# Nanobody mutations against a Paenibacillus transmembrane secretion effector

Target, the Paenibacillus transmembrane secretion effector (possibly one domain of it): MSRIIFVEYRIDPAQREKYLRLIQAKLASYSNVVLYEGTDQPNVFVEQYMGTTPEDYVTMKRIRLNEESDWDEVTDCIPGGRTKLHIWEFESK

Starting nanobody, numbered sequentially along the chain: QVQLVESGGGLVQAGGSLRLSCAASGSTSDISQMGWYRQAPGKQRELVAAINLLSIINYADSVKGRFTLSRDNAKNTVYLQMNSLKPEDTAVYYCNVKARYDYWGQGTQVTVSS

Predicted structure:
């Protein structure tokens, strides 16, 4: 059984260059992530983490949604902030 | 606030071993990364090893296979086991914790003599 975490949001176009530098630096330490941008939805991004555990999902939600953290610099690029940052876990069938 | 308590370090002959520890206390629920950086005289501070919020450990290429980072989650403590030490490992080693703020230890000197 395998699991993935999706983190999905839209980036303020005025902050796109800043966002791309920040997210690239954040994701550099994750060997299990791919960053996607919508082909028909510019500035909509998905972080897809693969091979994750249920504990990883709880931790990701705590750090990204519920705590002030060093990830806030990424979230600050999202119009509306954390309320527009969406996180889901999926498991293989 | 996060407080960091570093221990370990010192003088060792080439081929020897040292173990560093860093305990984080205070408001630790927002910690997203813990690890070690080092800075040799005249050089920039560089990552040695760090563990991120998904428990993935990243090592500098120069220390892979010789250094091992581990974490005790109950104590919010990371350990750096440094084996097969070389003179080029000589540096001040800094504990780093990334949370709401970026926290740094005071640094501990590691000196590897030939």
């Amino acid at each position: 059984m395998s699991r993935i975490i999706f983190v999905e949001y839209r980036i303020d176009p005025a902050q796109r260059e800043k966002y791309l530098r920040l997210i690239q630096a954040k994701l550099a330490s994750y060997s299990n992530v791919v960053l996607y941008e919508g082909t028909d939805q510019p500035n909509v991004f998905v972080e897809q983490y693969m091979g994750t555990t249920p504990e990883d999902y709880v931790t990701m939600k705590r750090i990204r949604l519920n705590e002030e953290s060093d990830w806030d610099e990424v979230t600050d690029c999202i119009p509306g902030g954390r309320t527009k940052l969406h996180i889901w876990e999926f498991e293989s069938k | 606030q996060v407080q960091l308590v570093e221990s370990g370090g010192g003088l060792v002959q080439a081929g020897g071993s040292l173990r560093l520890s860093c305990a984080a206390s205070g408001s630790t629920s927002d910690i997203s990364q813990m690890g070690w950086y080092r800075q040799a005289p005249g050089k920039q501070r560089e990552l040695v090893a760090a563990i991120n919020l998904l428990s993935i450990i990243n090592y500098a290429d120069s220390v892979k296979g010789r250094f091992t980072l581990s974490r005790d989650n109950a104590k919010n403590t990371v350990y750096l086991q440094m084996n097969s030490l070389k003179p080029e490992d000589t540096a001040v080693y800094y504990c780093n914790v990334k949370a709401r703020y970026d926290y740094w230890g005071q640094g501990t000197q590691v000196t590897v003599s030939s």

All structures and outcomes below were computed predictions, not laboratory measurements.

## Round 1: leucine 54 to arginine

Binder Leu54, in CDR2, packed against target Tyr30, Tyr49, Asp56 and Met60. With leucine 54 changed to arginine, the nanobody was predicted to bind far less strongly than the starting design, which remained the incumbent. No reliable pose emerged. Despite the nearby aspartate, this patch is largely hydrophobic and probably accommodated a long, charged side chain poorly.

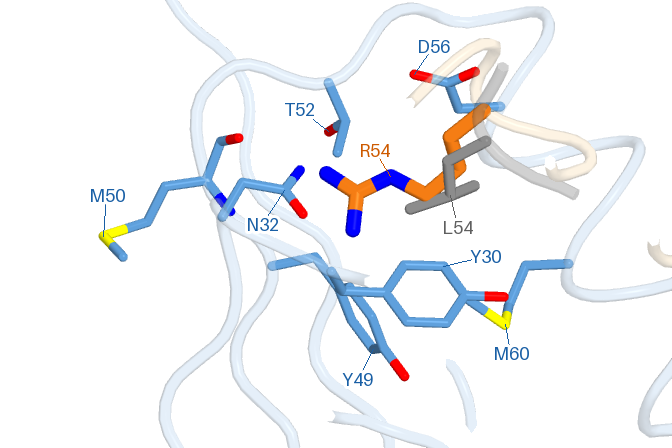
Leucine 54 to arginine, overlaid on the earlier pose near target Tyr30, Tyr49, Asp56 and Met60, with the old side chain gray, the new one orange and target residues blue. Here and below, any dashes link polar atoms that lie close in one sampled model; only those that persist from model to model count as bonds in the text.

## Round 2: serine 32 to tyrosine, arginine 100 to histidine

Binder Ser32 (CDR1) hydrogen-bonded to target Asp70, while binder Arg100 (CDR3) packed against target Glu68 and formed a salt bridge with it. Predicted affinity for the double mutant showed a steep decline from the incumbent. Its placement was uncertain. Tyrosine may have been too bulky, and histidine may have replaced arginine poorly, but the effects could not be separated.

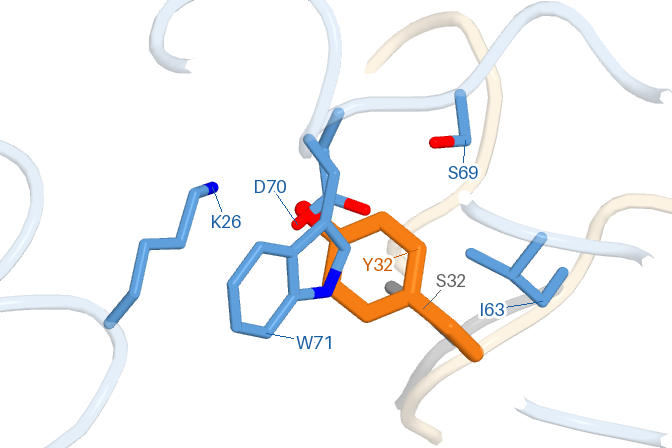
Serine 32 to tyrosine, overlaid on the earlier pose near target Ile63, Asp70 and Trp71.

## Round 3: serine 29 to alanine

Binder Ser29 (CDR1) hydrogen-bonded to target Glu67 and, through its backbone, to target Arg62. The model suggested that changing serine 29 to alanine left affinity about where it was, so serine stayed. Alanine kept the backbone bond and lost the one to Glu67, implying that the hydroxyl contributed little.

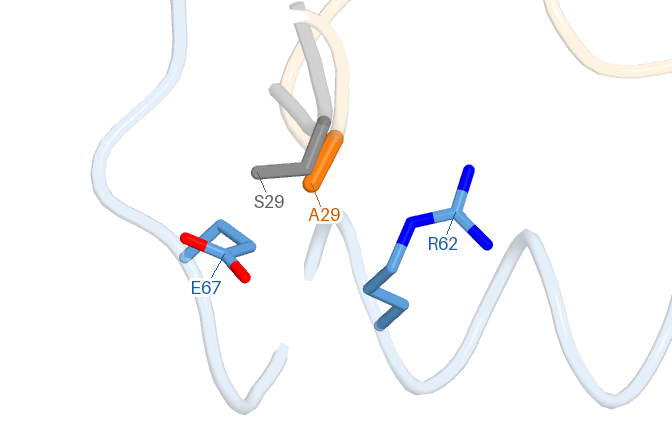
Serine 29 to alanine, beside target Arg62 and Glu67.

## Round 4: aspartate 30 to arginine, arginine 100 to tryptophan

Binder Asp30 (CDR1) rested against target Glu67, and binder Arg100 paired with target Glu68. After both mutations, the nanobody was expected to hold the target far more loosely than the incumbent did. The model could not settle on a pose. Arginine might seem suited to this acidic loop, but either large replacement could have crowded it.

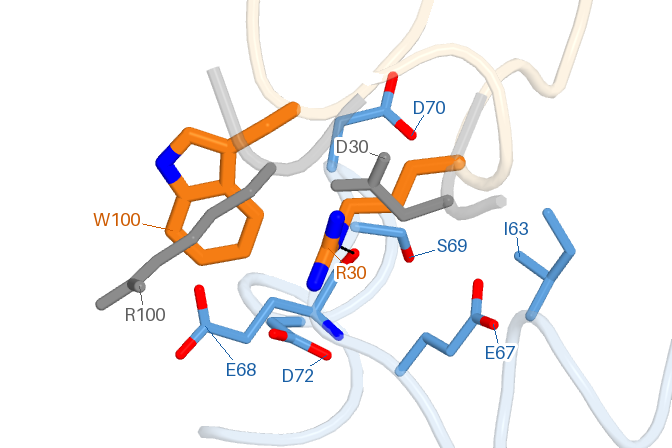
Aspartate 30 to arginine and arginine 100 to tryptophan, near target Glu67, Glu68 and Asp70.

## Round 5: serine 32 to threonine, arginine 100 to leucine

Binder Ser32 still bonded to target Asp70, and binder Arg100 to target Glu68. With threonine and leucine in their places, the nanobody was predicted to bind more strongly, and it became the incumbent.

Thr32 kept the hydrogen bond and added packing against target Ile63, Asp70 and Trp71. Leu100 gave up the salt bridge but lay against target Glu68 and Ser69. Elsewhere, binder Asp30 stopped packing against target Glu67, and binder Leu53 against target Trp71. Threonine's extra methyl plausibly filled a small hydrophobic space, and exposed salt bridges often contribute little, although neither mutation was tested alone.

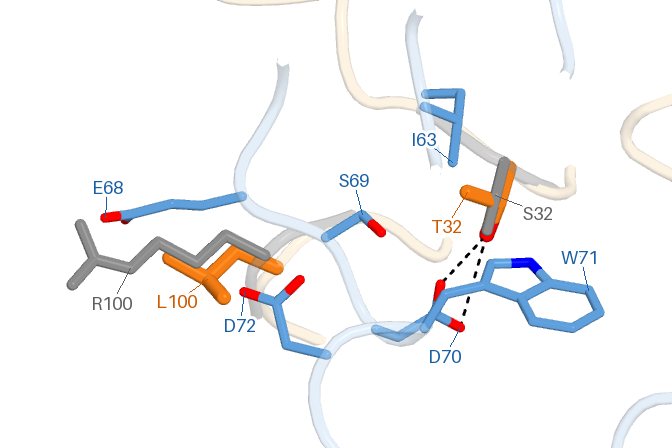
Serine 32 to threonine and arginine 100 to leucine, with target Ile63, Glu68, Ser69, Asp70 and Trp71.

## Round 6: threonine 32 to methionine, isoleucine 56 to asparagine

Binder Thr32 sat against target Ile63, Asp70 and Trp71, and binder Ile56 (CDR2) against target Tyr30. Computed affinity for this pair of mutations fell far below the incumbent's. No dependable complex was obtained. Methionine lacks the hydroxyl that bonded to Asp70, and asparagine offers an aromatic ring less nonpolar surface, so either could have been responsible.

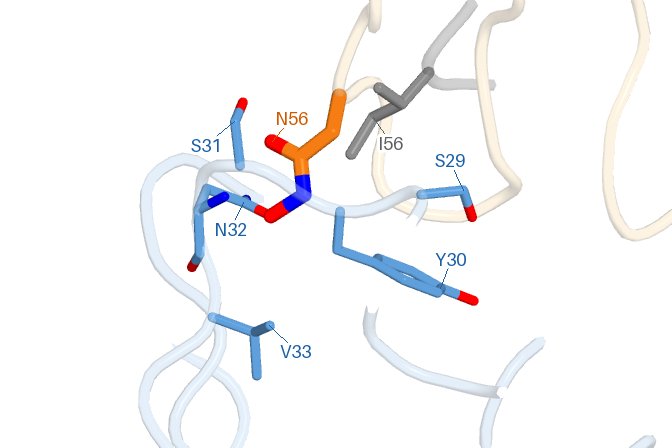
Isoleucine 56 to asparagine, near target Ser29, Tyr30 and Ser31.

## Round 7: threonine 32 to tyrosine, leucine 100 to serine

Binder Thr32 bonded to target Asp70 beside Ile63 and Trp71, while binder Leu100 covered target Glu68 and Ser69. The model suggested that the two mutations left affinity much lower than before. The binding mode was unresolved. Every large residue tried at position 32 had accompanied a steep loss, consistent with a tight space, though serine may also have sacrificed packing at position 100.

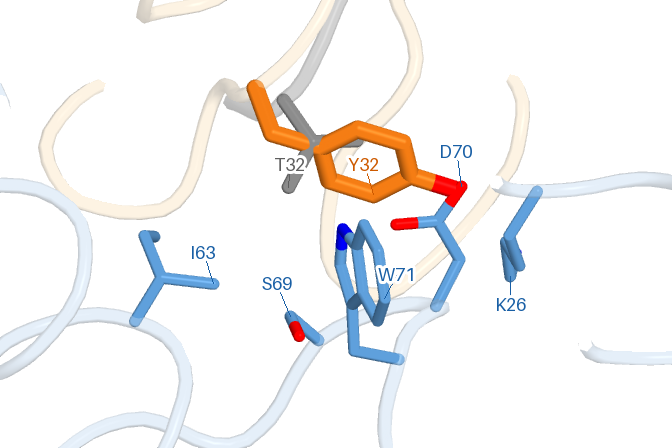
Threonine 32 to tyrosine, overlaid on the earlier pose near target Ile63, Asp70 and Trp71.

## Round 8: aspartate 30 to leucine, leucine 54 to tyrosine

Binder Asp30 now only grazed target Arg62, Ile63 and Glu67 to Ser69, whereas binder Leu54 packed against target Tyr30, Tyr49, Asp56 and Met60. After both mutations, the predicted hold on the target was far looser than the incumbent's. No trustworthy pose was found. Tyrosine may have overfilled the leucine's site, though a hydrophobic residue beside the acidic loop could also have contributed.

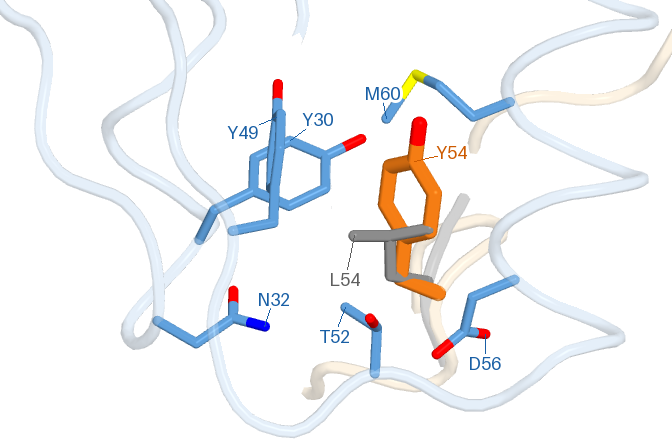
Leucine 54 to tyrosine, overlaid on the earlier pose near target Tyr30, Tyr49, Asp56 and Met60.

## Round 9: leucine 53 to methionine

Binder Leu53 (CDR2) packed against target Tyr30 and the helical residues Thr59, Met60 and Ile63. With leucine 53 changed to methionine, the nanobody was expected to bind more strongly, and it replaced the incumbent. Met53 kept those contacts and regained target Trp71. Its longer, flexible side chain probably reached further across this hydrophobic surface.

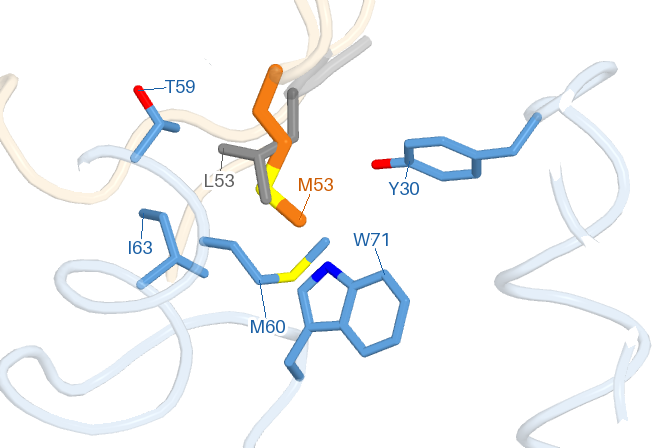
Leucine 53 to methionine, among target Tyr30, Thr59, Met60, Ile63 and Trp71.

## Round 10: serine 29 to valine, leucine 54 to lysine

Binder Ser29 bonded to target Arg62 and Glu67, and binder Leu54 occupied the patch around target Tyr49 and Met60. Modelled affinity dropped sharply from the incumbent with these mutations. The variant could not be placed reliably. Lysine echoed the arginine of round 1, again suggesting that positive charge suited this patch poorly, although valine's share was unknown.

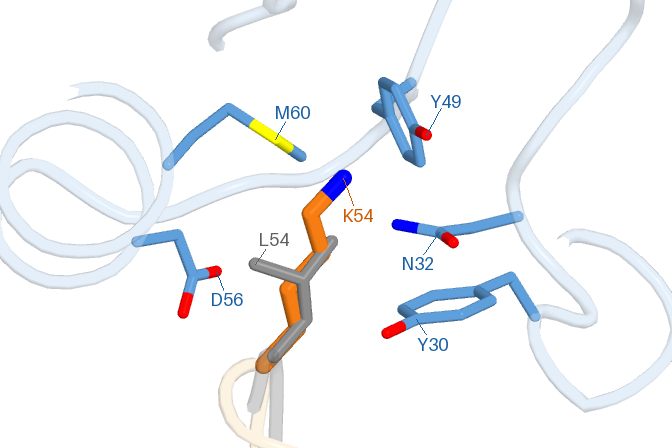
Leucine 54 to lysine, overlaid on the earlier pose near target Tyr30, Tyr49, Asp56 and Met60.

## Round 11: aspartate 30 to serine, glutamine 33 to serine

In CDR1, binder Asp30 brushed target Ile63 and Glu67 to Ser69, and binder Gln33 brushed target Ser29. The model suggested that the two serines left affinity higher than before, and both were carried forward.

Ser30 remained peripheral, Ser33 made no consistent target contact, and binder Thr32 lost its packing against target Asp70 while keeping the hydrogen bond. These contacts did not explain the gain. Removing a negative charge near the target's glutamates may have helped, but that change was not isolated.

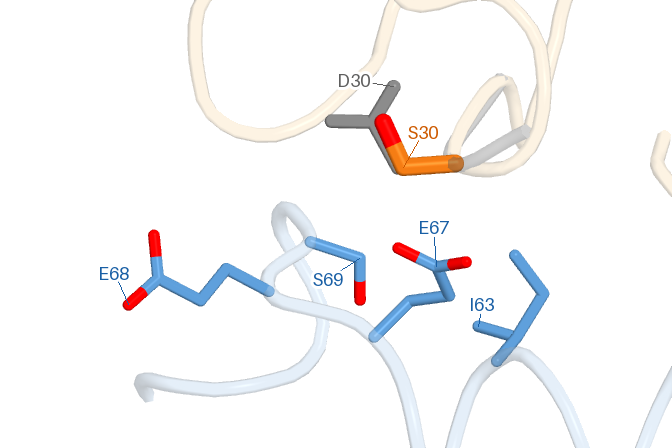
Aspartate 30 to serine, near target Ile63, Glu67, Glu68 and Ser69.

## Round 12: serine 29 to glutamine, leucine 54 to tyrosine

Binder Ser29 bonded to target Arg62 and Glu67, and binder Leu54 lay among target Tyr30, Tyr49, Asp56 and Met60. After these mutations, the nanobody was predicted to hold on far more loosely than the incumbent did. Its orientation was uncertain. Tyr54 had now accompanied a large loss with different partners, making its bulk the likelier cause.

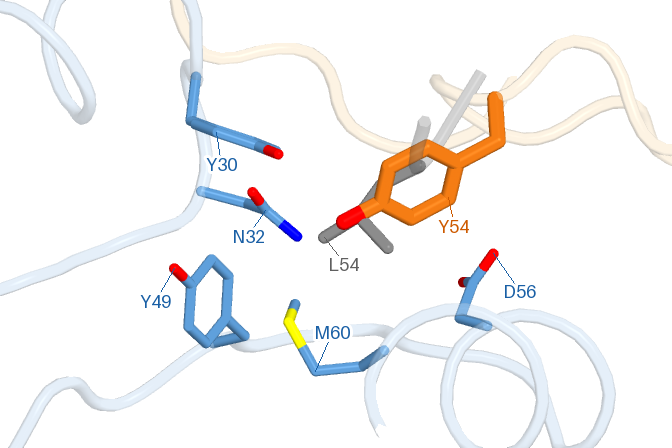
Leucine 54 to tyrosine, with target Tyr30, Tyr49, Asp56 and Met60.

## Round 13: serine 29 to asparagine

Binder Ser29 retained its bonds to target Arg62 and Glu67. With serine 29 changed to asparagine, the nanobody was predicted to bind about as strongly, and the incumbent stood. Like alanine, asparagine kept only the backbone bond to Arg62, further evidence that the Glu67 bond was dispensable.

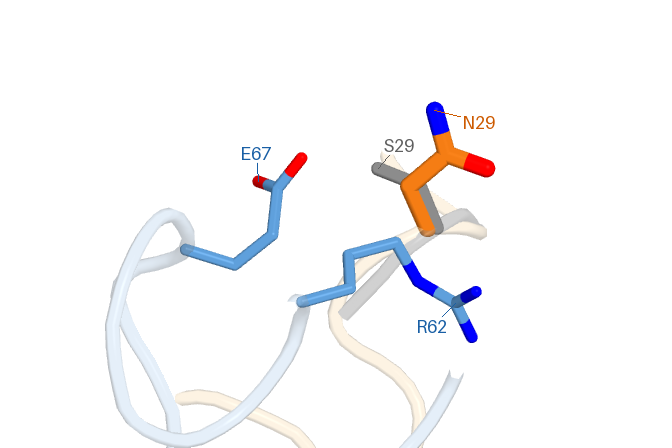
Serine 29 to asparagine, beside target Arg62 and Glu67.

## Round 14: isoleucine 31 to valine, asparagine 52 to aspartate

Binder Ile31 (CDR1) lightly touched target Ile63. Binder Asn52 (CDR2) hydrogen-bonded to the backbone and side chain of target Ser29 and packed against target Tyr30. Predicted affinity for the double mutant declined steeply from the incumbent. No convincing pose remained. Aspartate adds charge and lacks asparagine's amide donor, which may have disrupted the bonding, though valine could have altered CDR1's shape.

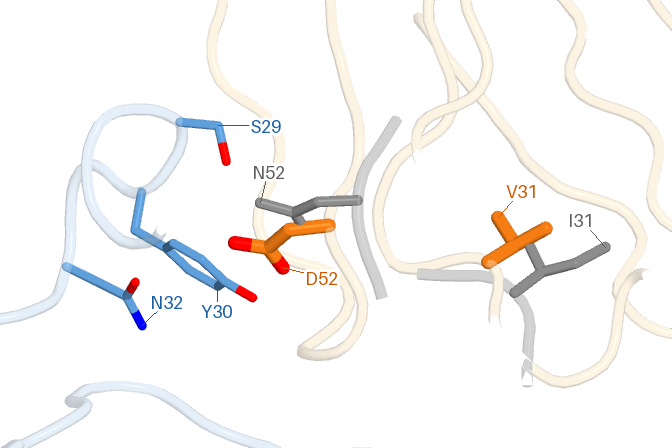
Isoleucine 31 to valine and asparagine 52 to aspartate, with target Ser29, Tyr30 and Asn32.

## Round 15: serine 30 to asparagine, methionine 53 to tyrosine

Binder Ser30 skimmed target Ile63 and Glu67 to Ser69, while binder Met53 packed against target Tyr30, Thr59, Met60, Ile63 and Trp71. The model suggested that these mutations left affinity lower than before, and neither was kept.

Asn30 packed against target Glu67 and hydrogen-bonded to the backbone of target Glu68, and Tyr53 retained methionine's partners. However, binder Asn52 lost its bond to the side chain of target Ser29. The rigid ring may have shifted CDR2, although Asn30 could also have been responsible.

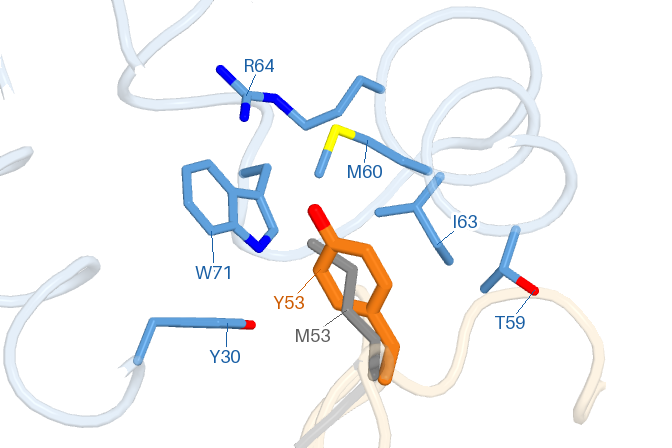
Methionine 53 to tyrosine, among target Tyr30, Thr59, Met60, Ile63 and Trp71.

## Round 16: serine 29 to isoleucine, isoleucine 56 to valine

Binder Ser29 bonded to target Arg62 and Glu67, and binder Ile56 leaned on target Tyr30. After both mutations, the expected hold on the target was far looser than the incumbent's. The complex was poorly defined. Branched isoleucine may have disturbed the backbone bond at position 29, or the shorter valine may have lost contact with Tyr30.

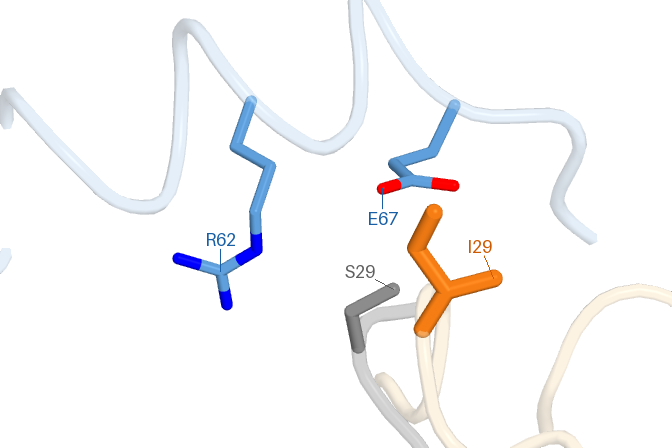
Serine 29 to isoleucine, overlaid on the earlier pose near target Arg62 and Glu67.

## Final design

The best design came from round 11 and carried Ser30, Thr32, Ser33, Met53 and Leu100. Its interface was modelled with confidence, and its predicted binding was far stronger than that of the starting nanobody.

Final sequence: QVQLVESGGGLVQAGGSLRLSCAASGSTSSITSMGWYRQAPGKQRELVAAINMLSIINYADSVKGRFTLSRDNAKNTVYLQMNSLKPEDTAVYYCNVKALYDYWGQGTQVTVSS

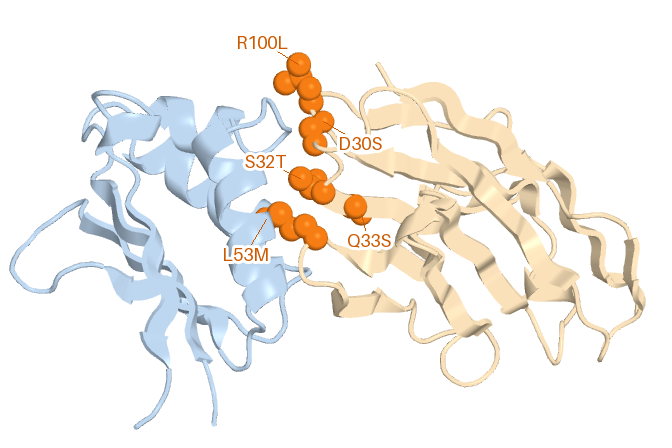
The final complex, with the target pale blue, the binder pale orange and side chains that differ from the start as orange spheres.

## What the target favored

The predictions favored nonpolar, non-aromatic CDR2 side chains around target Tyr30: flexible methionine at binder position 53, reaching target Trp71, leucine at 54 against target Tyr49 and Met60, and isoleucine at 56. Binder Asn52 and Asn58 supplied neutral amides that hydrogen-bonded to target Ser29, although Asn58 was never varied.

Along the target's acidic loop, the favored design placed a small hydroxyl-bearing threonine at binder position 32 and leucine at 100, with no need for a salt bridge. Backbone hydrogen bonds joined binder Ala99 to target Asp70 and binder Ser29 to target Arg62. Position 29 tolerated alanine or asparagine, and the peripheral positions 30 and 33 did well as a pair of serines.

The clearest change to avoid was arginine at binder position 54. On evidence from paired mutations only, the predictions also disfavored lysine or tyrosine at 54, large residues at 32, aspartate at 52, tyrosine at 53, and polar or shorter residues at 56.